# A Nanobody Against Inositol Monophosphatase, Loop by Loop

The target is inositol monophosphatase, possibly a single domain of it. The binder is a nanobody, a small antibody domain that usually meets its target with three loops: CDR1, CDR2 and CDR3.

Target sequence: MPDKQLLHIVVGGELKDVAGVEFRDLSKVEFVGAYPSYDEAHKAWKAKAQATVDNAHARYFIIHAHKLLDPSEG

Starting design: QVQLQESGGGLVQAGGSLTLSCAVSGLTSSIDQYGWFRQAPGKEREFVAAIEAEYGVPYYTDSVKGRFTISRDNAKNTVFLQMNSLKPEDTAVYYCAANSSGIIFPGDIEGLYNYWGQGTQVTVSS

Predicted structure:
Amino acid sequence: MPDKQLLHIVVGGELKDVAGVEFRDLSKVEFVGAYPSYDEAHKAWKAKAQATVDNAHARYFIIHAHKLLDPSEG
Amino acid sequence: QVQLQESGGGLVQAGGSLTLSCAVSGLTSSIDQYGWFRQAPGKEREFVAAIEAEYGVPYYTDSVKGRFTISRDNAKNTVFLQMNSLKPEDTAVYYCAANSSGIIFPGDIEGLYNYWGQGTQVTVSS
Repeated sequence: MPDKQLLHIVVGGELKDVAGVEFRDLSKVEFVGAYPSYDEAHKAWKAKAQATVDNAHARYFIIHAHKLLDPSEG
Repeated sequence: QVQLQESGGGLVQAGGSLTLSCAVSGLTSSIDQYGWFRQAPGKEREFVAAIEAEYGVPYYTDSVKGRFTISRDNAKNTVFLQMNSLKPEDTAVYYCAANSSGIIFPGDIEGLYNYWGQGTQVTVSS
């Protein structure tokens, strides 16, 4: 398989329900960063999760963004 | 459409092992992760394990860490759950699921999974 350019992003904020994916306020969603690997994205995710451990509704997500850069992936 | 079919369930004694399989068909290139969930009688369905489709990175609920292993084949058409050191509390219907949302972590959010199998019964006797 040819190598694909792999772009991951990390975003997060307070959720309405900790079991869901709906944010309380989209204007307060944090863009943490863009990363070239899962390992780097996971490290960033973990740092944010640890920094917000006192807020039970704060959740961070790793998103596969590389498909948006590859027109053959539709 | 993506279709998922579980197999490999059955009756096993405590301490035993069992391998569940999930045959995946359809347009699988859009799948970001696969997961296993389980539902015991009278309980809510709960997360067991997930595996990211591109890199094979696994993620487990605490109660199965060290005992269960999620994996997939090189062709990415079959997802497995190797269950070792089984306990009576592992008794449940096990569901294979697939997530095409683009969100690959955390893997335990049931609402992210778009496709579900029909389930396979695992019964662990003492």

Positions are counted straight along each chain, not by an antibody numbering scheme. The structures and the binding outcomes below all come from a prediction model, not from measurements at the bench, and whether any of these designs really binds is unknown.

How does the starting design sit on the target? The model offers no placement worth trusting, so we cannot say which binder residue meets which target residue. What we do know is the character of each loop. CDR1 carries the acid D32. CDR2 has two acids, E52 and E54, and two tyrosines, Y55 and Y59. CDR3 holds a greasy run, I103, I104 and F105, followed by P106. The starting design is the first working design, and each mutant is compared with the working design of its moment.

## The greasy stretch of CDR3

What happens if the greasy stretch gains a charge and a ring? The first mutant combines I103→R and P106→Y, both in CDR3. With no reliable placement, the old contacts of I103 and P106 are unknown.

Result: the pair is expected to hurt binding, and the working design stays as it is. The mutant has no dependable pose either. One possible reason is that arginine puts a long, charged side chain where a greasy one was, but the two changes are not separated.

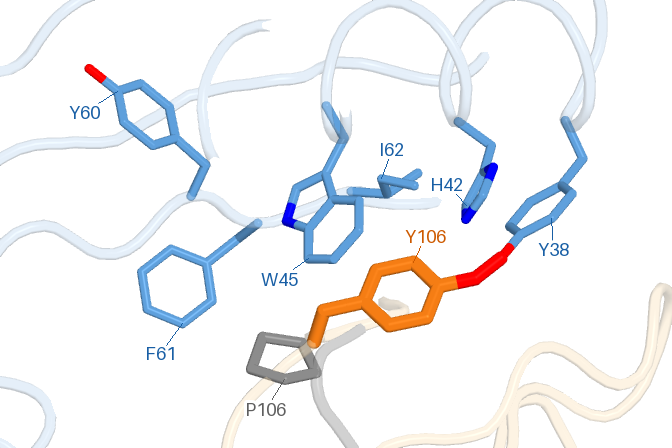
Close-up of I103→R + P106→Y at P106→Y, old side chain gray, new one orange, and target residues Y38, H42, W45, Y60, F61 and I62 blue. Only one of the repeated predictions is pictured each time, with dashes for its possible hydrogen bonds; the discussion ignores those that don't recur across predictions.

Can the same stretch be reshaped with leucines, and a positive charge added on either side? This mutant joins Y55→R in CDR2 to G102→K, I104→L and F105→L in CDR3. What the four original residues touch is still unknown.

Result: this too is expected to hurt, and nothing is carried forward. Again there are no contacts to read. F105→L gives up an aromatic ring and two other changes add positive charge, so there are several suspects and no way to choose among them.

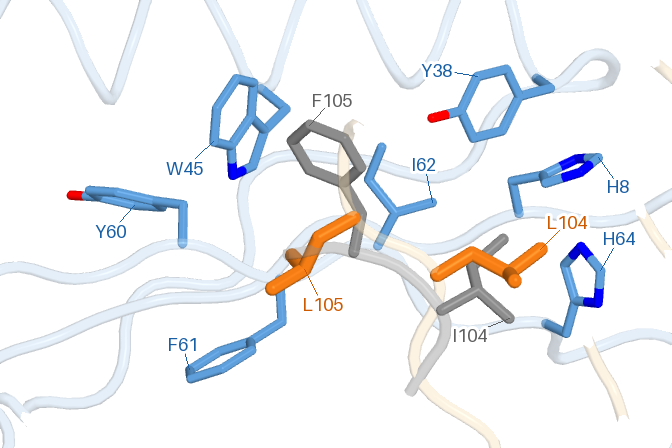
Close-up of I104→L and F105→L, with target residues H8, Y38, W45, Y60, F61, I62 and H64.

What about smaller steps? S30→V swaps a small polar residue in CDR1 for a small greasy one, and G102→A adds a single methyl group in CDR3. Neither original residue has a contact we can name.

Result: the mutant is expected to make little difference, and the working design is unchanged. The pose remains uncertain, so the contacts explain nothing here. Both changes are modest in size, which may be why so little moves.

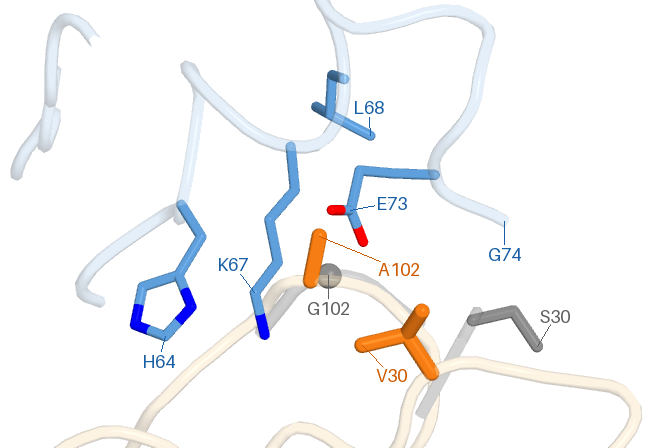
Close-up of S30→V and G102→A, with target residues H64, K67, L68, E73 and G74.

## The acid of CDR1 and its neighbors in CDR2

Is an acid at position 32 enough, or does its length matter? D32→E keeps the negative charge but lengthens the side chain, while Y55→L in CDR2 replaces an aromatic ring with a greasy branch. The partners of D32 and Y55 are not yet known.

Result: the mutant is expected to hurt, and D32 and Y55 both stay. No trustworthy pose appears. The lost ring at 55 and the longer acid at 32 are both plausible causes, and the test does not tell them apart.

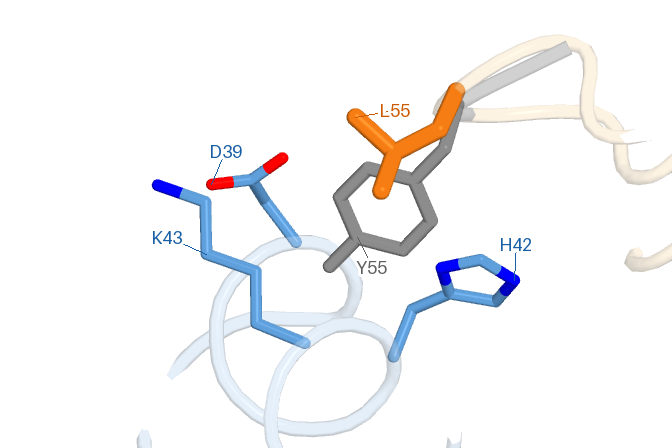
Close-up of Y55→L, the old binder laid onto the new pose, with target residues D39, H42 and K43.

Suppose the acid goes altogether and the surface becomes greasier. This mutant has D32→L in CDR1, with I103→W and I109→V in CDR3. As before, the old contacts cannot be read.

Result: binding is expected to suffer, and the working design stands. The model still gives no firm placement. Losing the charge at 32 may matter, as may the bulk of tryptophan at 103, but this remains a guess.

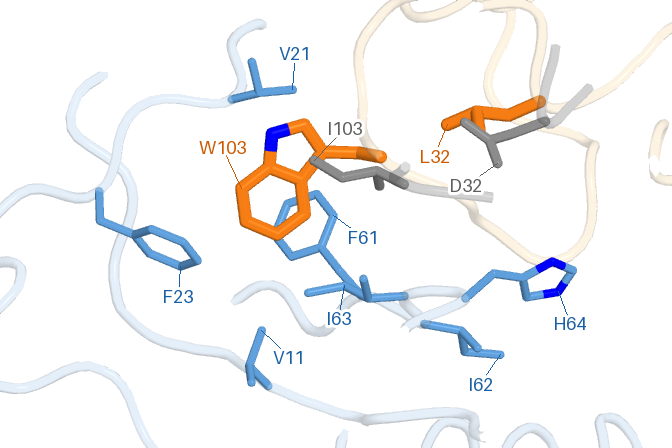
Close-up of D32→L and I103→W, with target residues V11, V21, F23, F61, I62, I63 and H64.

Could a new acid next door stand in for the old one? S29→D places a negative charge in CDR1 while D32→V removes one, and E52→W in CDR2 trades an acid for a large aromatic. None of the three starting residues has a known partner.

Result: the prediction is again for weaker binding, so none of the three is kept. There is still no pose to interpret. If the charge at 32 matters, a replacement three positions away may simply be in the wrong place.

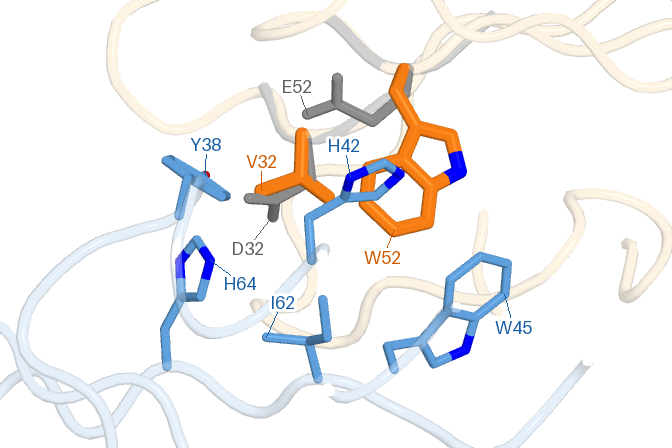
Close-up of D32→V and E52→W, the old binder laid onto the new pose, with target residues Y38, H42, W45, I62 and H64.

## The two ends of CDR3, and position 57

What do the ends of CDR3 contribute? S100→T adds a methyl group near the loop's start, and I109→P puts a proline near its end. The old contacts of S100 and I109 are unknown.

Result: the mutant is expected to help, and both changes are carried forward. A readable pose now appears. The backbone of T100 hydrogen-bonds to the target's K67, while P109 has no lasting contact with the target. Since a backbone bond does not depend on the threonine side chain, the contacts do not fully explain the gain, and credit cannot be divided.

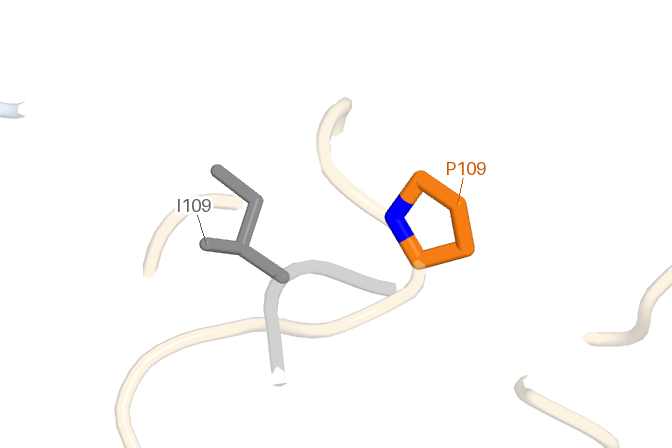
Close-up of I109→P, the old binder laid onto the new pose, with no target residue near enough to be drawn.

Now that there is a pose, do two arginines improve it? V57→R sits in CDR2, where V57 packs against the target's Y38. E110→R sits at the end of CDR3, where E110 has no steady contact.

Result: little change is expected, and the working design keeps V57 and E110. R57 now lies against the target's H42 instead of Y38, and R110 still finds no steady partner. Elsewhere, E52 gains a hydrogen bond to the target's Y38 and F105 meets V21, but E54 loses its contacts with L6 and H8, and I104 leaves Y38. Gains and losses may roughly cancel.

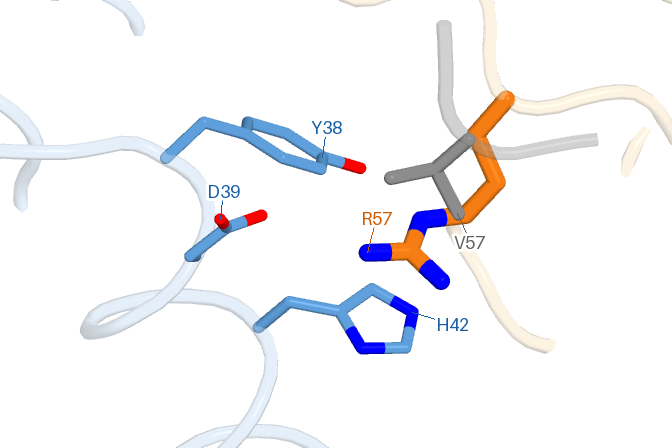
Close-up of V57→R, with target residues Y38, D39 and H42.

## Where the three loops meet the target

How much rests on the ring at 55? This mutant has Y55→R in CDR2, with G102→A and G107→L in CDR3. Y55 packs on the target's S37, Y38 and D39. G102 pairs backbone to backbone with H64, and G107 only grazes W45.

Result: a large loss is expected, and the working design is untouched. The dependable pose is gone, so there are no new contacts to compare. Arginine cannot offer the target's Y38 an aromatic ring, a likely part of the trouble, though the other two changes may share it.

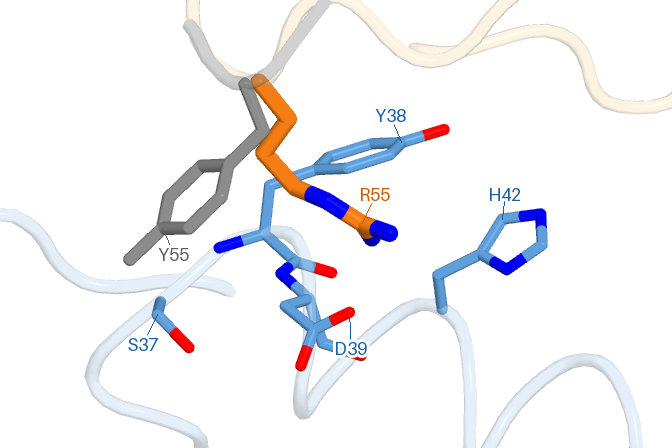
Close-up of Y55→R, the mutant laid onto the earlier design's pose, with target residues S37, Y38, D39 and H42.

What if all three loops change at once? The mutant is D32→S + E52→V + T100→E + P106→Y. D32 forms a salt bridge with the target's K67, hydrogen-bonds to H64 and packs against both. E52 lies on Y38, the backbone of T100 bonds to K67, and P106 nestles among H42, W45 and I62.

Result: the mutant is expected to hurt badly, and all four original residues remain. No reliable placement survives. Serine has no charge to offer K67, which may be costly, but four changes together cannot single out one cause.

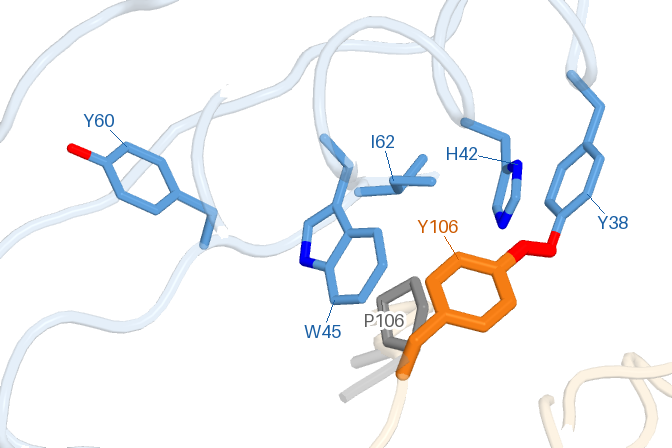
Close-up of P106→Y, with target residues Y38, H42, W45, Y60 and I62.

If D32 becomes its uncharged, longer cousin, does hydrogen bonding suffice? D32→Q joins Y59→E in CDR2 and T100→W in CDR3. D32 has the same partners as before, the target's K67 and H64. Y59 hydrogen-bonds to Y38 and H42, and T100 reaches K67 through its backbone.

Result: binding is expected to be much weaker, and nothing is carried forward. The model loses its grip on the pose. Glutamine can hydrogen-bond but cannot form the salt bridge with K67, a plausible reason that the other two changes leave unproven.

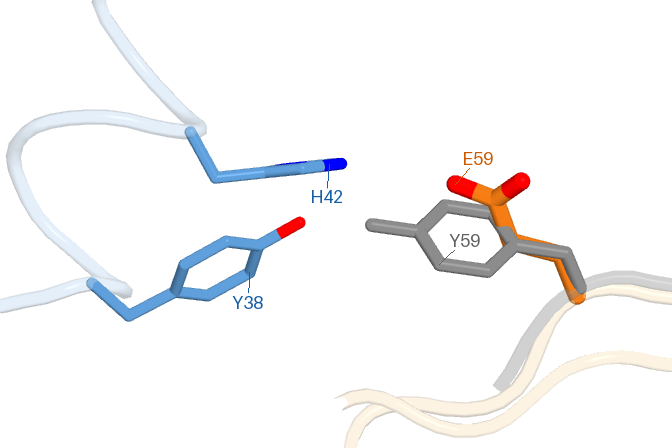
Close-up of Y59→E, the mutant laid onto the earlier design's pose, with target residues Y38 and H42.

## Position 57 and the middle of CDR3

Do the two arginines fare differently in new company? V57→R and E110→R return, now with G102→S and I103→V. V57 packs on the target's Y38, G102 pairs backbone to backbone with H64, I103 rests on F61, and E110 touches nothing steadily.

Result: this mutant is expected to help, and all four changes join the working design. R57 packs on and hydrogen-bonds to the target's H42. S102 keeps the backbone pairing with H64 and adds packing on K67 and L68, V103 stays on F61, and R110 remains without a steady contact. The arginines alone made little difference, so the gain probably needs G102→S, I103→V or both, perhaps through the extra packing by S102.

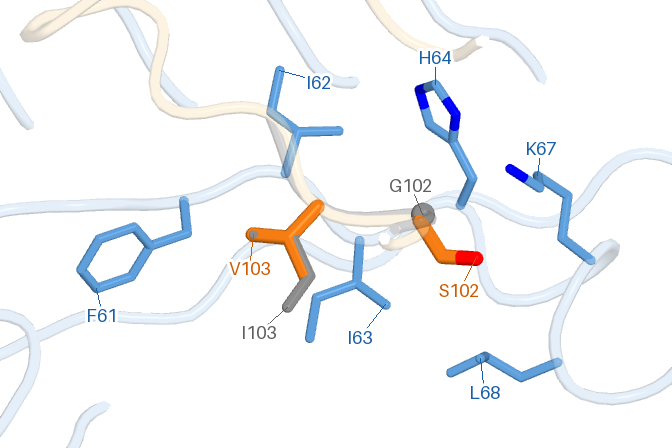
Close-up of G102→S and I103→V, with target residues F61, I62, I63, H64, K67 and L68.

Can the polar groups be trimmed away? The mutant is S30→M + D32→A + Y59→F + S102→T. S30 bonds through its backbone to the target's K67 and E73, and also hydrogen-bonds to E73. D32 holds K67 and H64, Y59 lightly brushes Y38 and H42, and S102 pairs with H64 while packing on K67 and L68.

Result: a heavy loss is expected, and the working design does not move. The pose dissolves. Alanine at 32 removes the charge that faces K67, which fits the result without proving that this change is the main culprit.

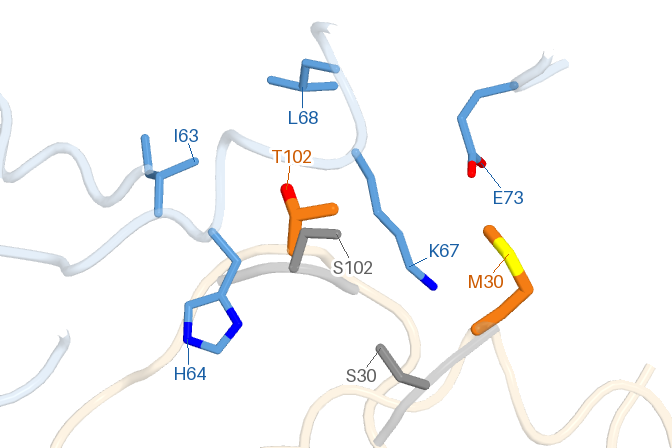
Close-up of S30→M and S102→T, with target residues I63, H64, K67, L68 and E73.

Is there room for a ring at 104? I104→F in CDR3 comes with R57→V, which restores the valine of the starting design in CDR2. I104 pairs backbone to backbone with the target's I62 and packs on H64. R57 packs on and hydrogen-bonds to H42.

Result: the mutant is expected to hurt severely, and I104 and R57 stay. No convincing pose remains. Valine sat at 57 in an earlier working design, so suspicion leans toward the larger phenylalanine at 104, although the two are not tested apart.

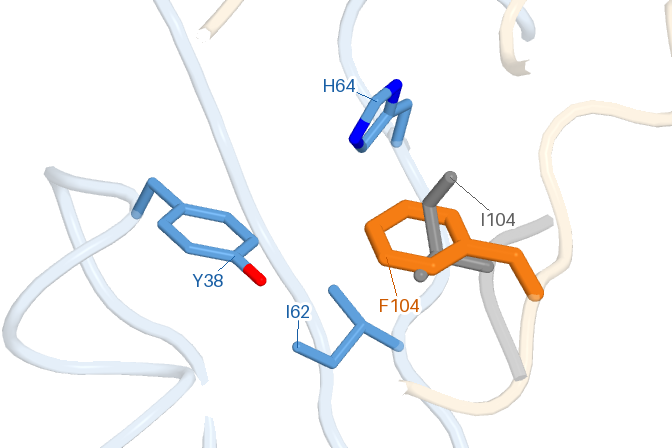
Close-up of I104→F, with target residues Y38, I62 and H64.

## Quiet positions and the helix around Y38, D39 and H42

Can residues that touch nothing still matter? Q33→E in CDR1 and A53→S in CDR2 both replace side chains with no steady target contact.

Result: the mutant is expected to help, and both changes are kept. E33 and S53 still touch nothing lasting, so any effect must be indirect. Elsewhere, R57 now packs on the target's Y38 and forms a salt bridge with D39, and the R110 side chain hydrogen-bonds to the backbone of V18. E52 loses its hydrogen bond to Y38, and S102 its packing on K67. The new charge pairing may contribute, but the contacts do not show how the two changes bring it about.

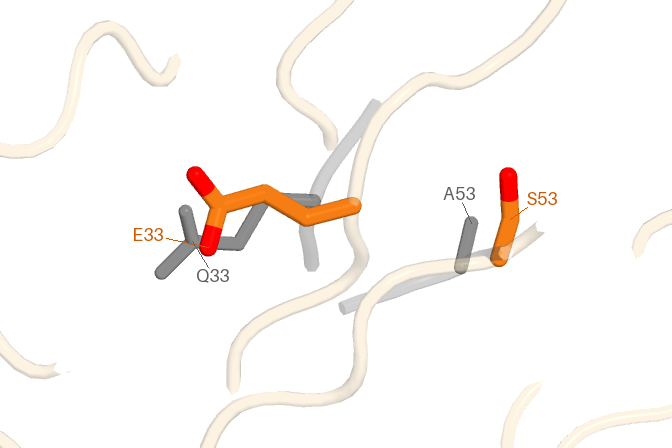
Close-up of Q33→E and A53→S, with no target residue near enough to be drawn.

Would more tyrosines suit this surface? The mutant is E52→Y + R57→K + I104→Y + P106→Y. E52 packs on the target's Y38 and H64. R57 packs on Y38 and H42 and pairs with the charge of D39. I104 holds I62 and H64, and P106 sits against H42, W45 and I62.

Result: binding is expected to drop sharply, and the working design stands. The model finds no dependable placement. Three bulky rings may be too much for a closely packed patch, but which one does the harm is unclear.

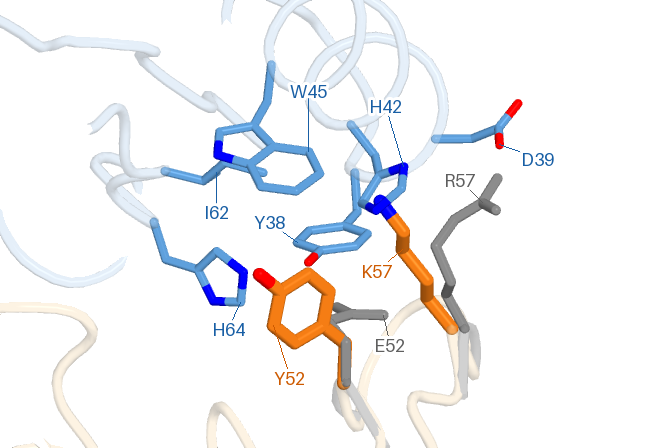
Close-up of E52→Y and R57→K, the mutant laid onto the earlier design's pose, with target residues Y38, D39, H42, W45, I62 and H64.

Must position 57 keep its charge? R57→Q removes it, while T28→R adds one in CDR1 and V103→I restores the isoleucine in CDR3. T28 pairs backbone to backbone with the target's G74, R57 packs on Y38 and H42 and bridges to D39, and V103 rests on F61.

Result: the mutant is expected to help, and all three changes are carried forward. Q57 keeps its packing on the target's Y38 and H42 but gives up the salt bridge, while Y55 gains a hydrogen bond to D39. R28 makes only glancing contact with S72 and G74, and I103 stays on F61. The new bond from Y55 may make up for the lost charge pairing, though the gain cannot be assigned to one change.

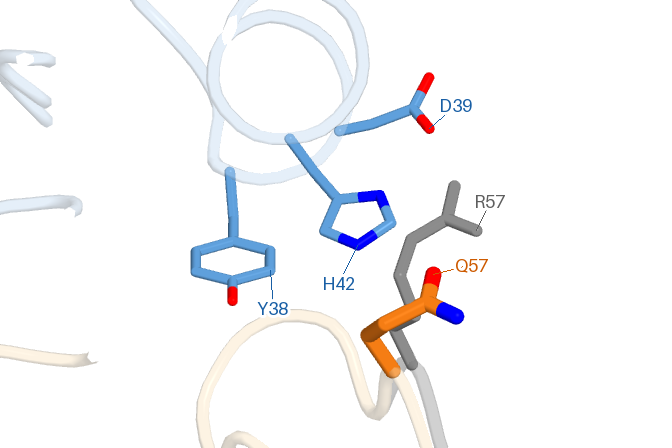
Close-up of R57→Q, with target residues Y38, D39 and H42.

## Position 30 and position 106

Can a different greasy residue replace the proline? P106→I in CDR3 comes with S30→R in CDR1. P106 packs on the target's H42, W45 and I62. S30 bonds to K67 and E73 through its backbone and has a further hydrogen bond to E73.

Result: a large loss is expected, and neither change is kept. The pose is no longer reliable. Isoleucine is as greasy as proline but shaped differently, so greasiness alone may not be enough at 106. Arginine at 30, near the positive K67, is a second suspect.

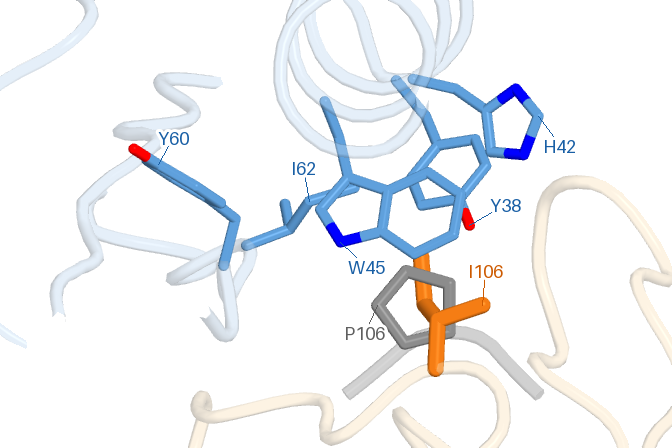
Close-up of P106→I, with target residues Y38, H42, W45, Y60 and I62.

Does a gentler partner rescue that isoleucine? P106→I appears again, now with S30→H. The original contacts are the same: P106 against the target's H42, W45 and I62, and S30 bonded to K67 and E73.

Result: this mutant is also expected to hurt badly, and the working design keeps S30 and P106. Once more there is no firm pose. P106→I is common to both mutants, which makes it a strong suspect, but position 30 changes each time and is not cleared.

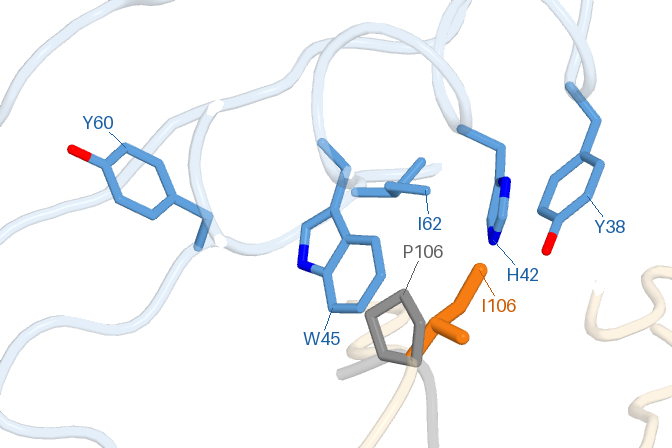
Close-up of P106→I, in the mutant that also carries S30→H, with target residues Y38, H42, W45, Y60 and I62.

## The best design as a whole

The overall best is the mutant that brought in T28→R, R57→Q and V103→I. It is expected to bind far better than the starting design, and its modelled interface earns moderate confidence.

Best design: QVQLQESGGGLVQAGGSLTLSCAVSGLRSSIDEYGWFRQAPGKEREFVAAIESEYGQPYYTDSVKGRFTISRDNAKNTVFLQMNSLKPEDTAVYYCAANTSSIIFPGDPRGLYNYWGQGTQVTVSS

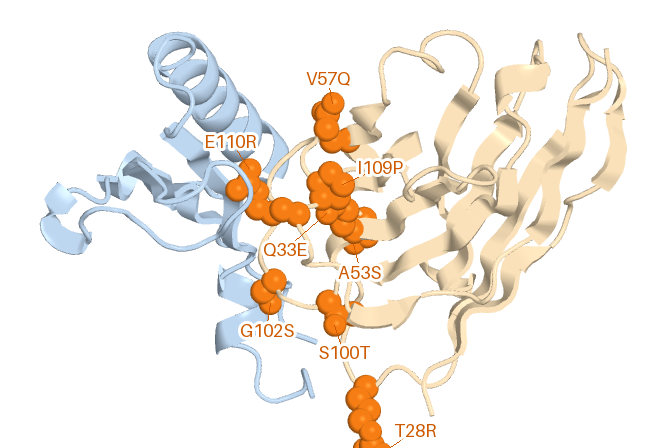
The whole complex, target pale blue and binder pale orange, with the side chains that differ from the starting design as orange spheres.

## What this target wants from a binder

The predictions favor a short acid at binder position 32, facing the target's K67 and H64. Glutamate, leucine, valine, serine, glutamine and alanine all appear there in losing mutants, though always alongside other changes. Serine at 30 also looks worth keeping, since it bonds to K67 and E73. Valine made little difference there before a pose was available, while methionine, arginine and histidine came with large losses.

In CDR2, the predictions favor tyrosine at 55 and 59, against the target's Y38, D39 and H42, and an acid at 52, near Y38 and H64. Every replacement tried at these positions came with a loss, never alone. Position 57 is more forgiving: valine, arginine and glutamine have all served in working designs, so packing there seems to matter more than charge. E54, which hydrogen-bonds to the target's H8 and H66, was never changed, so its importance is untested.

In CDR3, a small residue suits 102, where the backbone pairs with H64. Serine is the favored choice, while lysine and threonine appear only in losing mutants. Position 103 wants a modest greasy side chain against F61, and both isoleucine and valine are acceptable. Isoleucine at 104 and proline at 106 are best left alone: leucine, phenylalanine and tyrosine at 104, and tyrosine and isoleucine at 106, all came with losses. F105, also on F61, has only one test against it, with leucine in a crowded mutant.

At the edge, D108 forms a salt bridge with the target's R59, and R110 hydrogen-bonds to the backbone of V18 and G20, although its charge sits close to that of R59. The things to avoid are losing the acid at 32, forcing bulk into the middle of CDR3, and changing several contact residues at once. Helpful changes can also sit where nothing touches the target, as at 33, 53 and 109, and there the contacts alone do not tell us why.